Designing a minibinder against a PTHB1 N-terminal domain-containing protein

The target, a PTHB1 N-terminal domain-containing protein from Strongyloidea, possibly one domain of the full protein: MPEHAYNMCTVPSPTTLQILVQSVGCVLTLYQGDQCVFSRSPLPALHPGPLSYCYPSSSLVTSNGGRLHSVKFSLLAGLGNTGKRVTFDWTFHLGDTCIDMAMEDTPPIQPSIICLCRYTVYCLTTGGTVRWQIRLEQVGTALMVYNVGSEYINLQNIYK

The starting design, a 63-residue minibinder: MKKKKKTYVITIDNGRSKVEVQVDIPDDDDDDEDEALRRAVREALRKHPPSKGPGVLVISVQQ

The two are predicted to dock like this:
Amino acid sequence: MPEHAYNMCTVPSPTTLQILVQSVGCVLTLYQGDQCVFSRSPLPALHPGPLSYCYPSSSLVTSNGGRLHSVKFSLLAGLGNTGKRVTFDWTFHLGDTCIDMAMEDTPPIQPSIICLCRYTVYCLTTGGTVRWQIRLEQVGTALMVYNVGSEYINLQNIYK
Amino acid sequence: MKKKKKTYVITIDNGRSKVEVQVDIPDDDDDDEDEALRRAVREALRKHPPSKGPGVLVISVQQ
């Protein structure tokens, strides 16, 4: 199949901002500008799902099969040339499909991974433990994170 | 005839309290869906301004 982008996230880089793209075929492609740095399937994924770069831990947080996985990004970047299996930092069992994911890392708030499932929102530590969760009465379709003091500008753009 | 409307349920939660705000937005076939979503969130935030600190906002469409 032609590789159509399904998800993407930014990856910090000392030189130029990088964009990680997940295709519908679960191929991860890292771009620097318009140049492909790598393109491969380093994760055991059956379906594409939301993913995000966790800056405090320099890890990629991915979703697959009702689970979240965290893996050091440097390991992903090097893995395809070595043939080694990916070692996850942690795995969290969602028990539901991950629809959306966001990172909240604004000081002084402890960094958090926010994951929207169909009827539940999870907030995890960067180590994969639950801080809190909420139940939704309706199927959630979009997730926004906010922190009054740093995310307020983004909400004001919506507010306006 | 009455105009069609699209009902959004905006859930605002900071881990200690949860508020669900129902917002009705006119459903014009010409409307940009992103603009309709922005209007719904704007109204919900006006009715329930977020508390200081972190939280989440979840958008659902009521059937």

The site centers on a target strand running from Thr141 to Asn147. The binder's third strand pairs with it through backbone hydrogen bonds, while its first two strands approach the target's Ile134 and Arg135 and its helix rests near Met144 and Ile158. Throughout, residues numbered above 100 are the target's, and all others are the binder's.

Every structure and outcome here comes from a model's prediction, not from an experiment. Each round mutates the best design so far, called the template.

Would the binder be expected to bind better or worse after mutating valine 56 to asparagine and serine 60 to histidine? Prediction: worse. Val56 packs against the target's Ile114, Trp132 and Leu143, and Ser60 hydrogen-bonds to the backbone of Val139. The variant cannot be placed with confidence. A polar amide probably suits that greasy patch poorly, though the histidine may contribute.

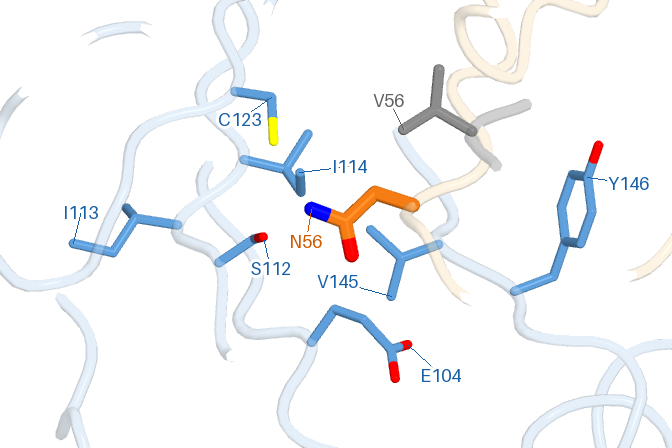
Valine 56 to asparagine near Ile114 and Val145, with the variant laid onto the template's pose, the old side chain gray, the new one orange and target residues blue. Dashes in these pictures mark polar contacts in a single prediction; a bond that most other predictions lack is treated as absent in the text.

Good or bad for predicted binding: lysine 52 to arginine, leucine 57 to aspartate and isoleucine 59 to valine? Prediction: bad. Lys52 only grazes the target, but Leu57 and Ile59 sit in the paired strand, against Met144 and Ala142 respectively. No reliable pose emerges. Aspartate, charged and poor at forming strands, is a plausible cause.

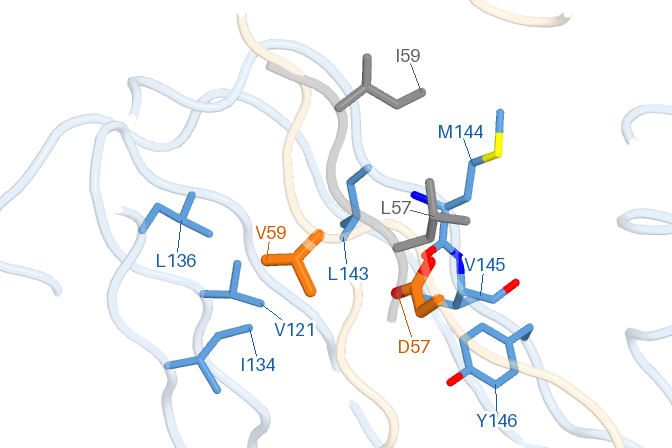
Isoleucine 59 to valine and leucine 57 to aspartate near Leu143, Met144 and Tyr146, overlaid on the template's pose.

Is a variant with leucine 45 to tyrosine, arginine 46 to lysine and proline 54 to serine likely to bind worse than the template? Prediction: yes, worse. Of the original residues, only Pro54 has a steady contact, with the target's Ile109. Serine offers less surface there, but the variant's position is too uncertain to assign blame.

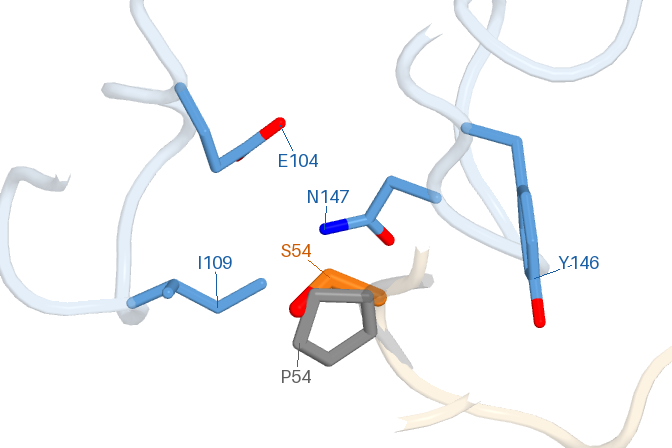
Proline 54 to serine beside Glu104, Ile109 and Asn147.

Should we expect weaker binding from glycine 15 to leucine, valine 41 to leucine and valine 58 to methionine? Prediction: yes, weaker than the template. Gly15 lies in a loop without steady contact, Val41 touches Met144 and Ile158, and Val58 nestles against Leu116 and Leu136. The model finds no convincing pose. All three side chains grow, so crowding is possible.

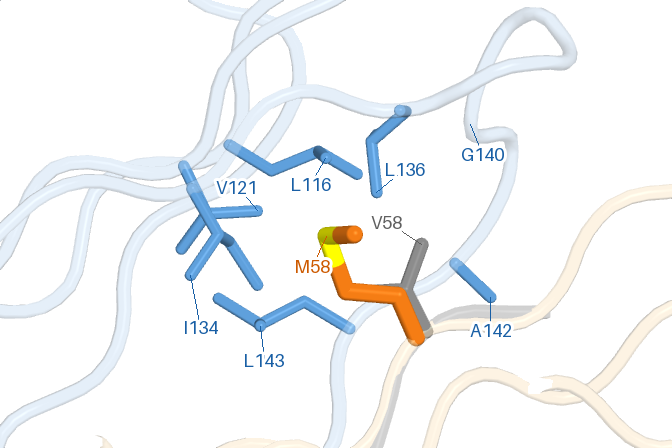
Valine 58 to methionine near Leu116, Val121 and Leu136, overlaid on the template's pose.

Consider glycine 53 to alanine with leucine 57 to methionine. Does the pair raise, lower or preserve modelled binding? Prediction: it lowers it. Gly53 makes a backbone hydrogen bond with the target's Val148, and Leu57 leans on Met144. The variant has no dependable placement. Perhaps the loop needs glycine's flexibility, or the strand prefers leucine's shape.

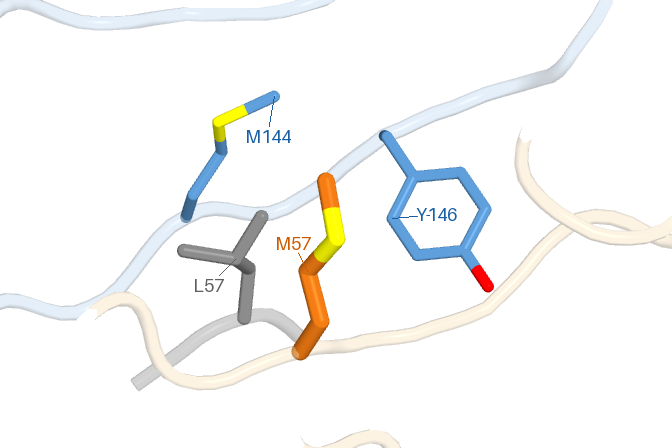
Leucine 57 to methionine beside Met144 and Tyr146.

By the best estimate, do lysine 52 to leucine, leucine 57 to lysine and valine 58 to isoleucine strengthen, weaken or preserve binding? Prediction: they weaken it greatly. Lysine brings a charge to where Leu57 meets Met144, and isoleucine adds bulk against Leu116 and Leu136. With no trustworthy pose, the cause stays open, but every replacement of Leu57 so far has accompanied a loss.

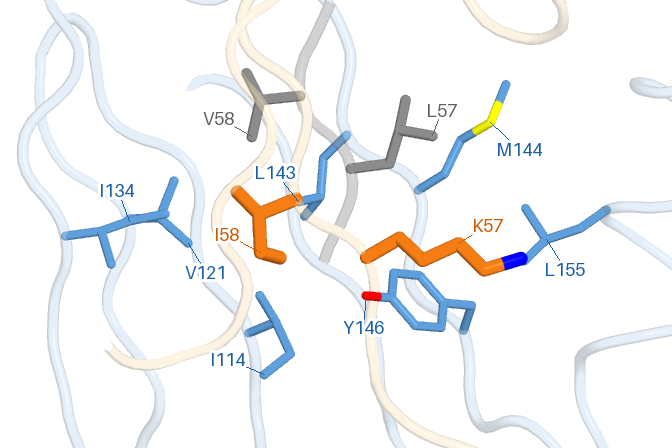
Valine 58 to isoleucine and leucine 57 to lysine near Ile134, Leu143 and Met144, overlaid on the template's pose.

Would predicted binding be better or worse after isoleucine 12 to leucine, proline 54 to arginine and valine 61 to proline? Prediction: better. Leu12 keeps the contact with Tyr146. Where Pro54 meets only Ile109, Arg54 also reaches Glu104 and Val145, plausibly helped by its length and positive charge. Pro61 gains a contact with Thr141, and Val9 one with Gln138. The credit cannot be divided, and all three mutations enter the template.

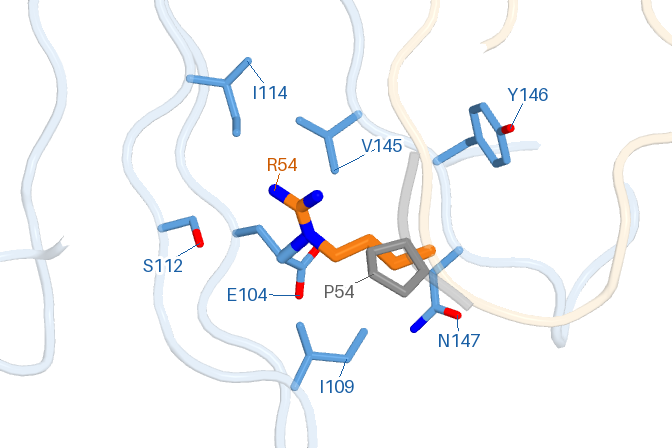
Proline 54 to arginine near Glu104, Ile109 and Val145.

Good or bad for modelled binding: lysine 52 to proline, leucine 57 to valine and valine 58 to glutamine? Prediction: very bad. In the template, Leu57 covers Met144 and Tyr146, and Val58 sits against two target leucines. The variant's pose is unresolved. Shortening one side chain and making the next polar could weaken both faces of the strand, while proline may distort the preceding loop.

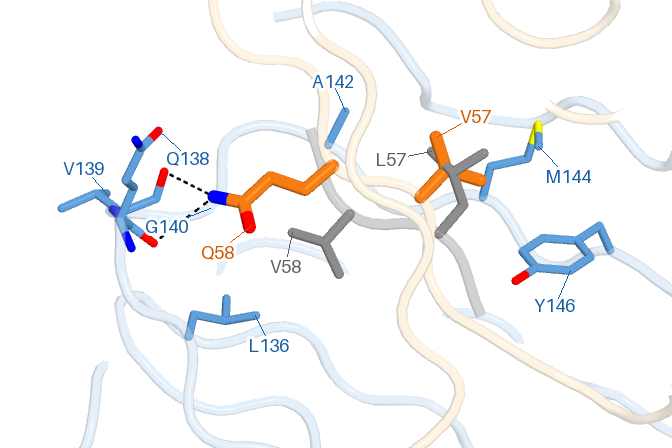
Valine 58 to glutamine and leucine 57 to valine near Leu136, Met144 and Tyr146.

Is the variant with aspartate 13 to tyrosine and proline 50 to glutamate expected to bind worse than the template? Prediction: no, it is far better. Asp13, in the first strand, touches only Ile134, while Tyr13 lies against both Ile134 and Trp132. An aromatic ring should suit that nonpolar surface better than a carboxylate. Glu50 gives up proline's contacts with Tyr146 and Val148, although Leu45 now reaches Tyr146. Tyrosine looks the likelier contributor but is not tested alone. Both mutations carry forward.

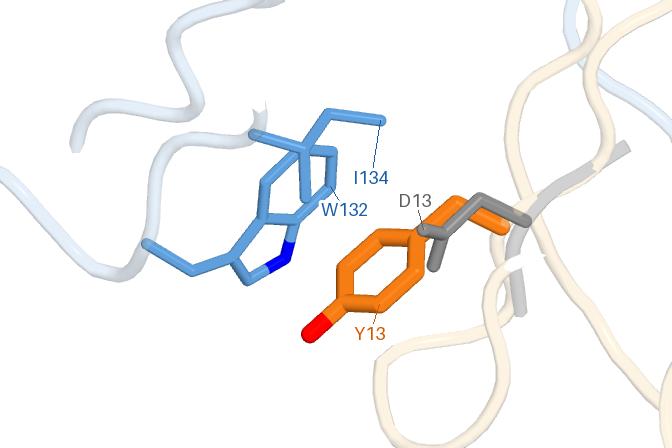
Aspartate 13 to tyrosine beside Trp132 and Ile134.

Should lysine 18 to glutamate and valine 56 to arginine give weaker computed binding? Prediction: yes, much weaker than the template. Lys18 rests on Ile134 and hydrogen-bonds to the backbone of Arg135, a bond that glutamate's side chain cannot donate. Arginine puts a long, charged group where Val56 meets Ile114 and Trp132. Either could explain why the model cannot settle on a pose.

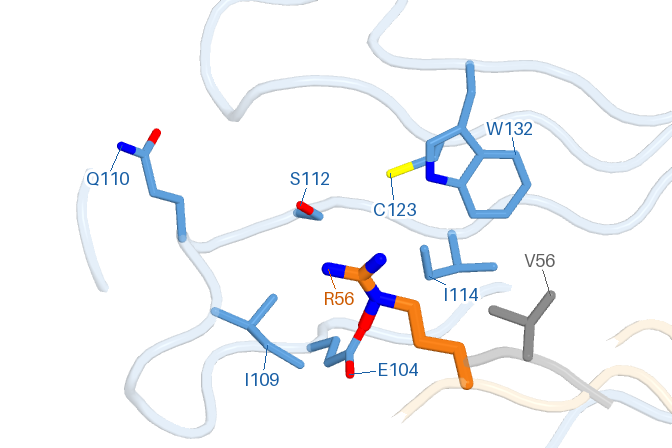
Valine 56 to arginine near Glu104, Ile114 and Trp132.

Consider arginine 54 to threonine with serine 60 to valine. Is predicted binding raised, lowered or preserved? Prediction: lowered. By now Arg54 forms a salt bridge with the target's Glu104. Thr54 still touches Glu104 and Ile109 but loses that bridge and the contact with Asn147. Val60 lacks the hydroxyl that bonds to the Val139 backbone. A new hydrogen bond from Gln62 to Gln138 apparently does not compensate.

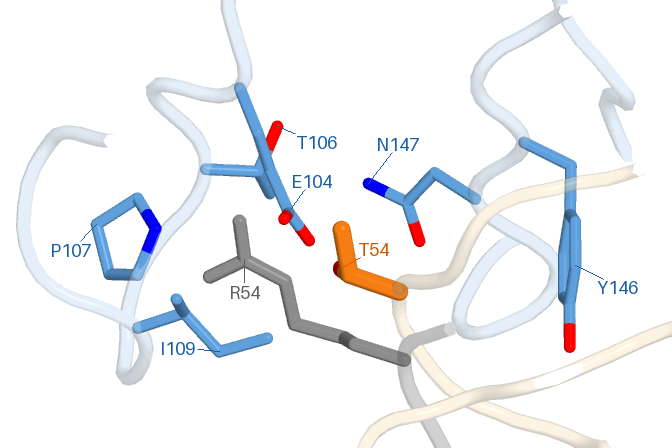
Arginine 54 to threonine near Glu104, Ile109 and Asn147.

What is the estimated effect on binding of leucine 37 to tyrosine, lysine 52 to arginine and valine 56 to glycine? Prediction: it weakens sharply. Leu37 touches Ile158 and Lys52 touches Val148 in the template, but the variant cannot be positioned reliably. Glycine removes the side chain facing Ile114 and Trp132 and loosens the strand. Together with the asparagine and arginine variants, this suggests position 56 needs a compact nonpolar group.

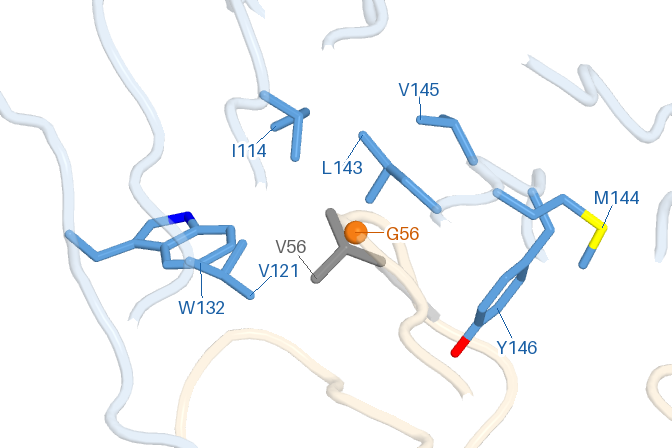
Valine 56 to glycine near Ile114, Trp132 and Leu143.

Would the binder be expected to do better or worse with leucine 37 to aspartate and leucine 45 to glutamine? Prediction: worse. Both positions are in the helix. Asp37 loses the contact with Ile158, and Gln45 only brushes Tyr146 and Val148, where leucine sits snugly. The lost hydrophobic packing may be responsible.

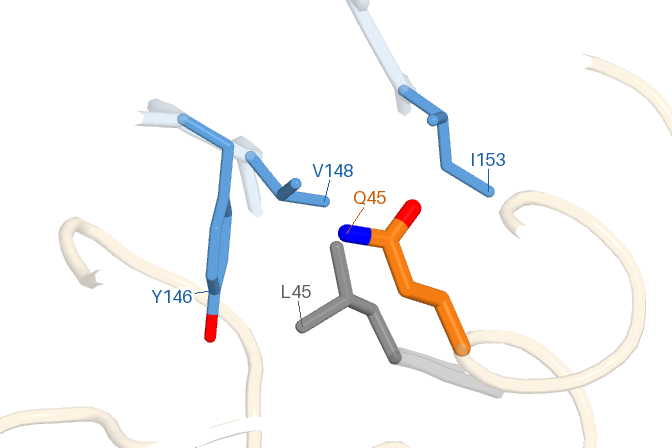
Leucine 45 to glutamine beside Tyr146, Val148 and Ile153.

Good or bad for predicted binding: aspartate 27 to alanine and leucine 37 to glutamate? Prediction: good. Loop position 27 has no steady target contact before or after, and Glu37 lets go of Ile158. Ile59 regains a contact with Ala142, but the contacts do little to explain the gain. Since Leu37 appears dispensable, the previous loss may stem from Gln45, or from aspartate suiting a helix less well than glutamate. Both mutations join the template.

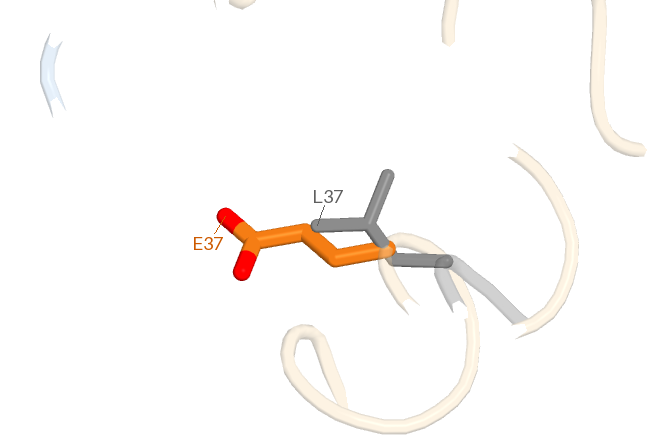
Leucine 37 to glutamate, with the old binder laid onto the new pose and no target residue close enough to draw.

Is a variant with glutamate 20 to arginine, aspartate 24 to glutamate and arginine 38 to leucine modelled to bind worse than the template? Prediction: no, they are comparable. Glu20 bonds to the backbone of the target's Glu137 despite their like charges. Arg20 trades this for a salt bridge with Glu137 and a hydrogen bond to Gln138. Glu24 stays off the target, and Leu38 only skims it. The better charge pairing brings no net gain, so the template stands.

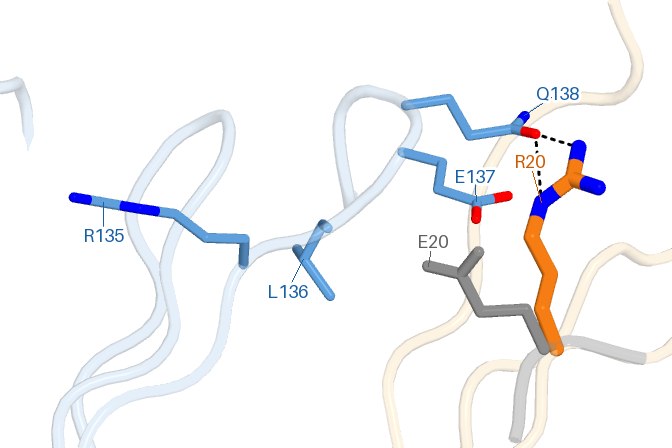
Glutamate 20 to arginine near Glu137 and Gln138.

Should we expect valine 41 to isoleucine and lysine 52 to glutamine to weaken binding? Prediction: no, it stays about the same. Val41 has only glancing contacts in this template, whereas Ile41 settles against Met144 and Ile158. Gln52 keeps the Val148 contact and adds a hydrogen bond to the Ser150 backbone. The extra contacts yield no clear benefit, and neither mutation is kept.

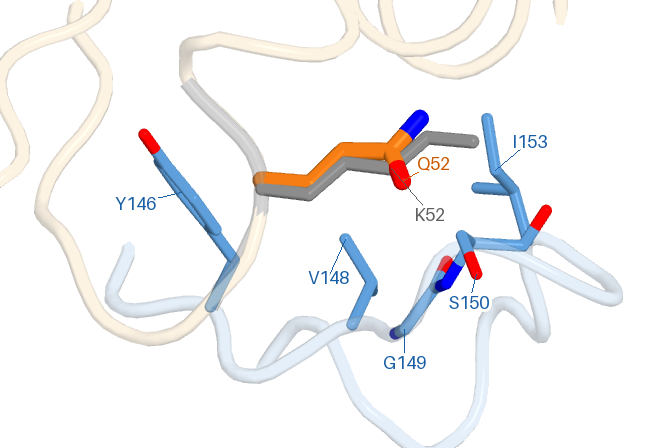
Lysine 52 to glutamine near Val148, Gly149 and Ser150.

Consider valine 9 to leucine, arginine 46 to lysine and serine 51 to aspartate. Do they raise, lower or preserve computed binding? Prediction: they lower it. Leu9 still touches Gln138, and Lys46 loses only a faint contact with Ile153. Asp51, however, lacks the hydrogen bond that Ser51's backbone makes to Tyr146, and Glu20's bond to Glu137 also disappears. These two losses may account for the decline.

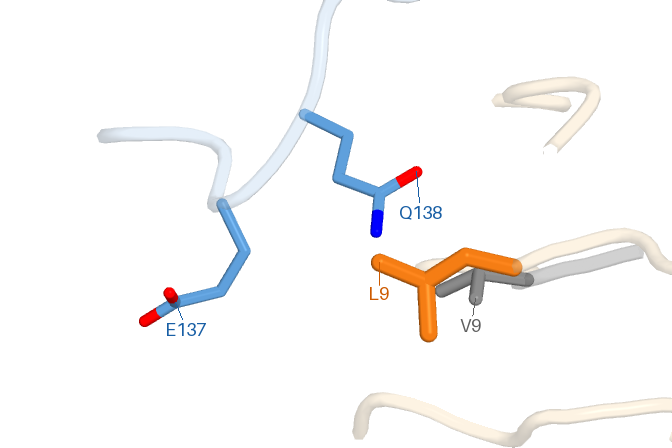
Valine 9 to leucine beside Glu137 and Gln138.

By the model's estimate, do threonine 11 to tryptophan and isoleucine 59 to tyrosine strengthen, weaken or preserve binding? Prediction: they weaken it considerably. Trp11 adds Ile134 to threonine's contact with Leu136, and Tyr59 retains the backbone bonds to Thr141 and Ala142. Yet Lys18 and Glu20 lose their hydrogen bonds to the backbone of Arg135 and Glu137. The added bulk may push the binder's second strand away.

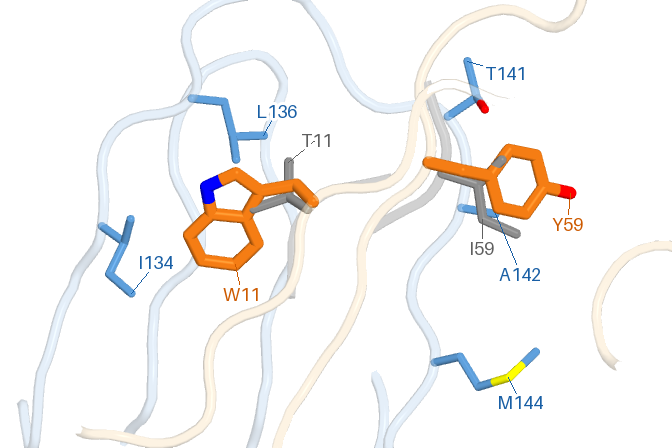
Isoleucine 59 to tyrosine and threonine 11 to tryptophan near Ile134, Leu136 and Ala142.

Would predicted binding be better or worse after glycine 55 to threonine and serine 60 to asparagine? Prediction: far worse. Gly55 pairs with the backbone of Tyr146, but Thr55 loses that bond and only grazes the residue. Asn60 keeps the bond to Val139 while losing contact with Gln138, and the whole binder shifts. There may be no room for a side chain at position 55, though that mutation is not tested alone.

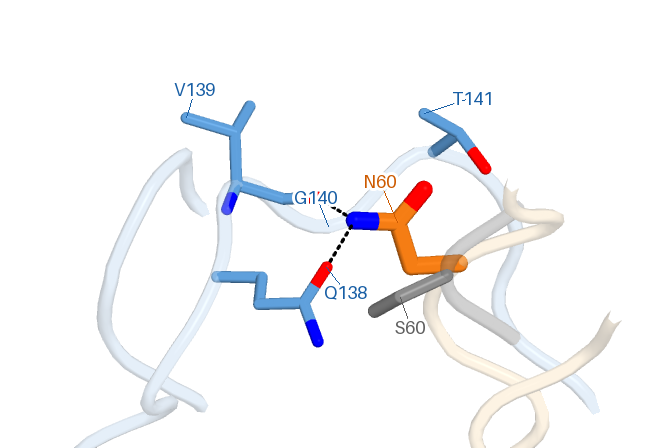
Serine 60 to asparagine near Gln138, Val139 and Gly140.

The best design is therefore the template that takes in Ala27 and Glu37. It also carries Leu12, Tyr13, Glu50, Arg54 and Pro61, and is predicted to bind far better than the start, with a confidently modelled interface.

The final sequence: MKKKKKTYVITLYNGRSKVEVQVDIPADDDDDEDEAERRAVREALRKHPESKGRGVLVISPQQ

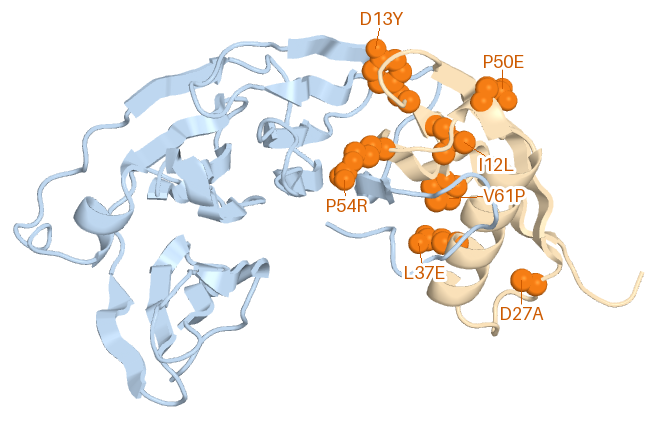
The final complex, with the target pale blue, the binder pale orange and side chains that differ from the start as orange spheres.

The predictions favor a binder that pairs its backbone with the target from Thr141 to Val148, using Gly53, Gly55, Leu57 and Ile59. Along this strand they favor compact nonpolar side chains: Val56 against Ile114 and Trp132, Leu57 against Met144 and Tyr146, and Val58 against Leu116 and Leu136. At its ends, they favor a long positive side chain at position 54 for Glu104 and a small hydrogen-bond donor at position 60 for the Val139 backbone.

Around that core, the better designs have an aromatic ring at position 13 over Trp132 and Ile134, leucine at position 45 against Tyr146, and hydrogen bonds from Lys18, Glu20 and Ser51. Positions 20, 37, 41 and 52 appear to allow some variation. Mutations always come in groups here, so single-position preferences are inferences, but the predictions argue against charged or polar groups at positions 56 to 58, replacing the glycines at 53 and 55, and placing large rings at 11 and 59 together.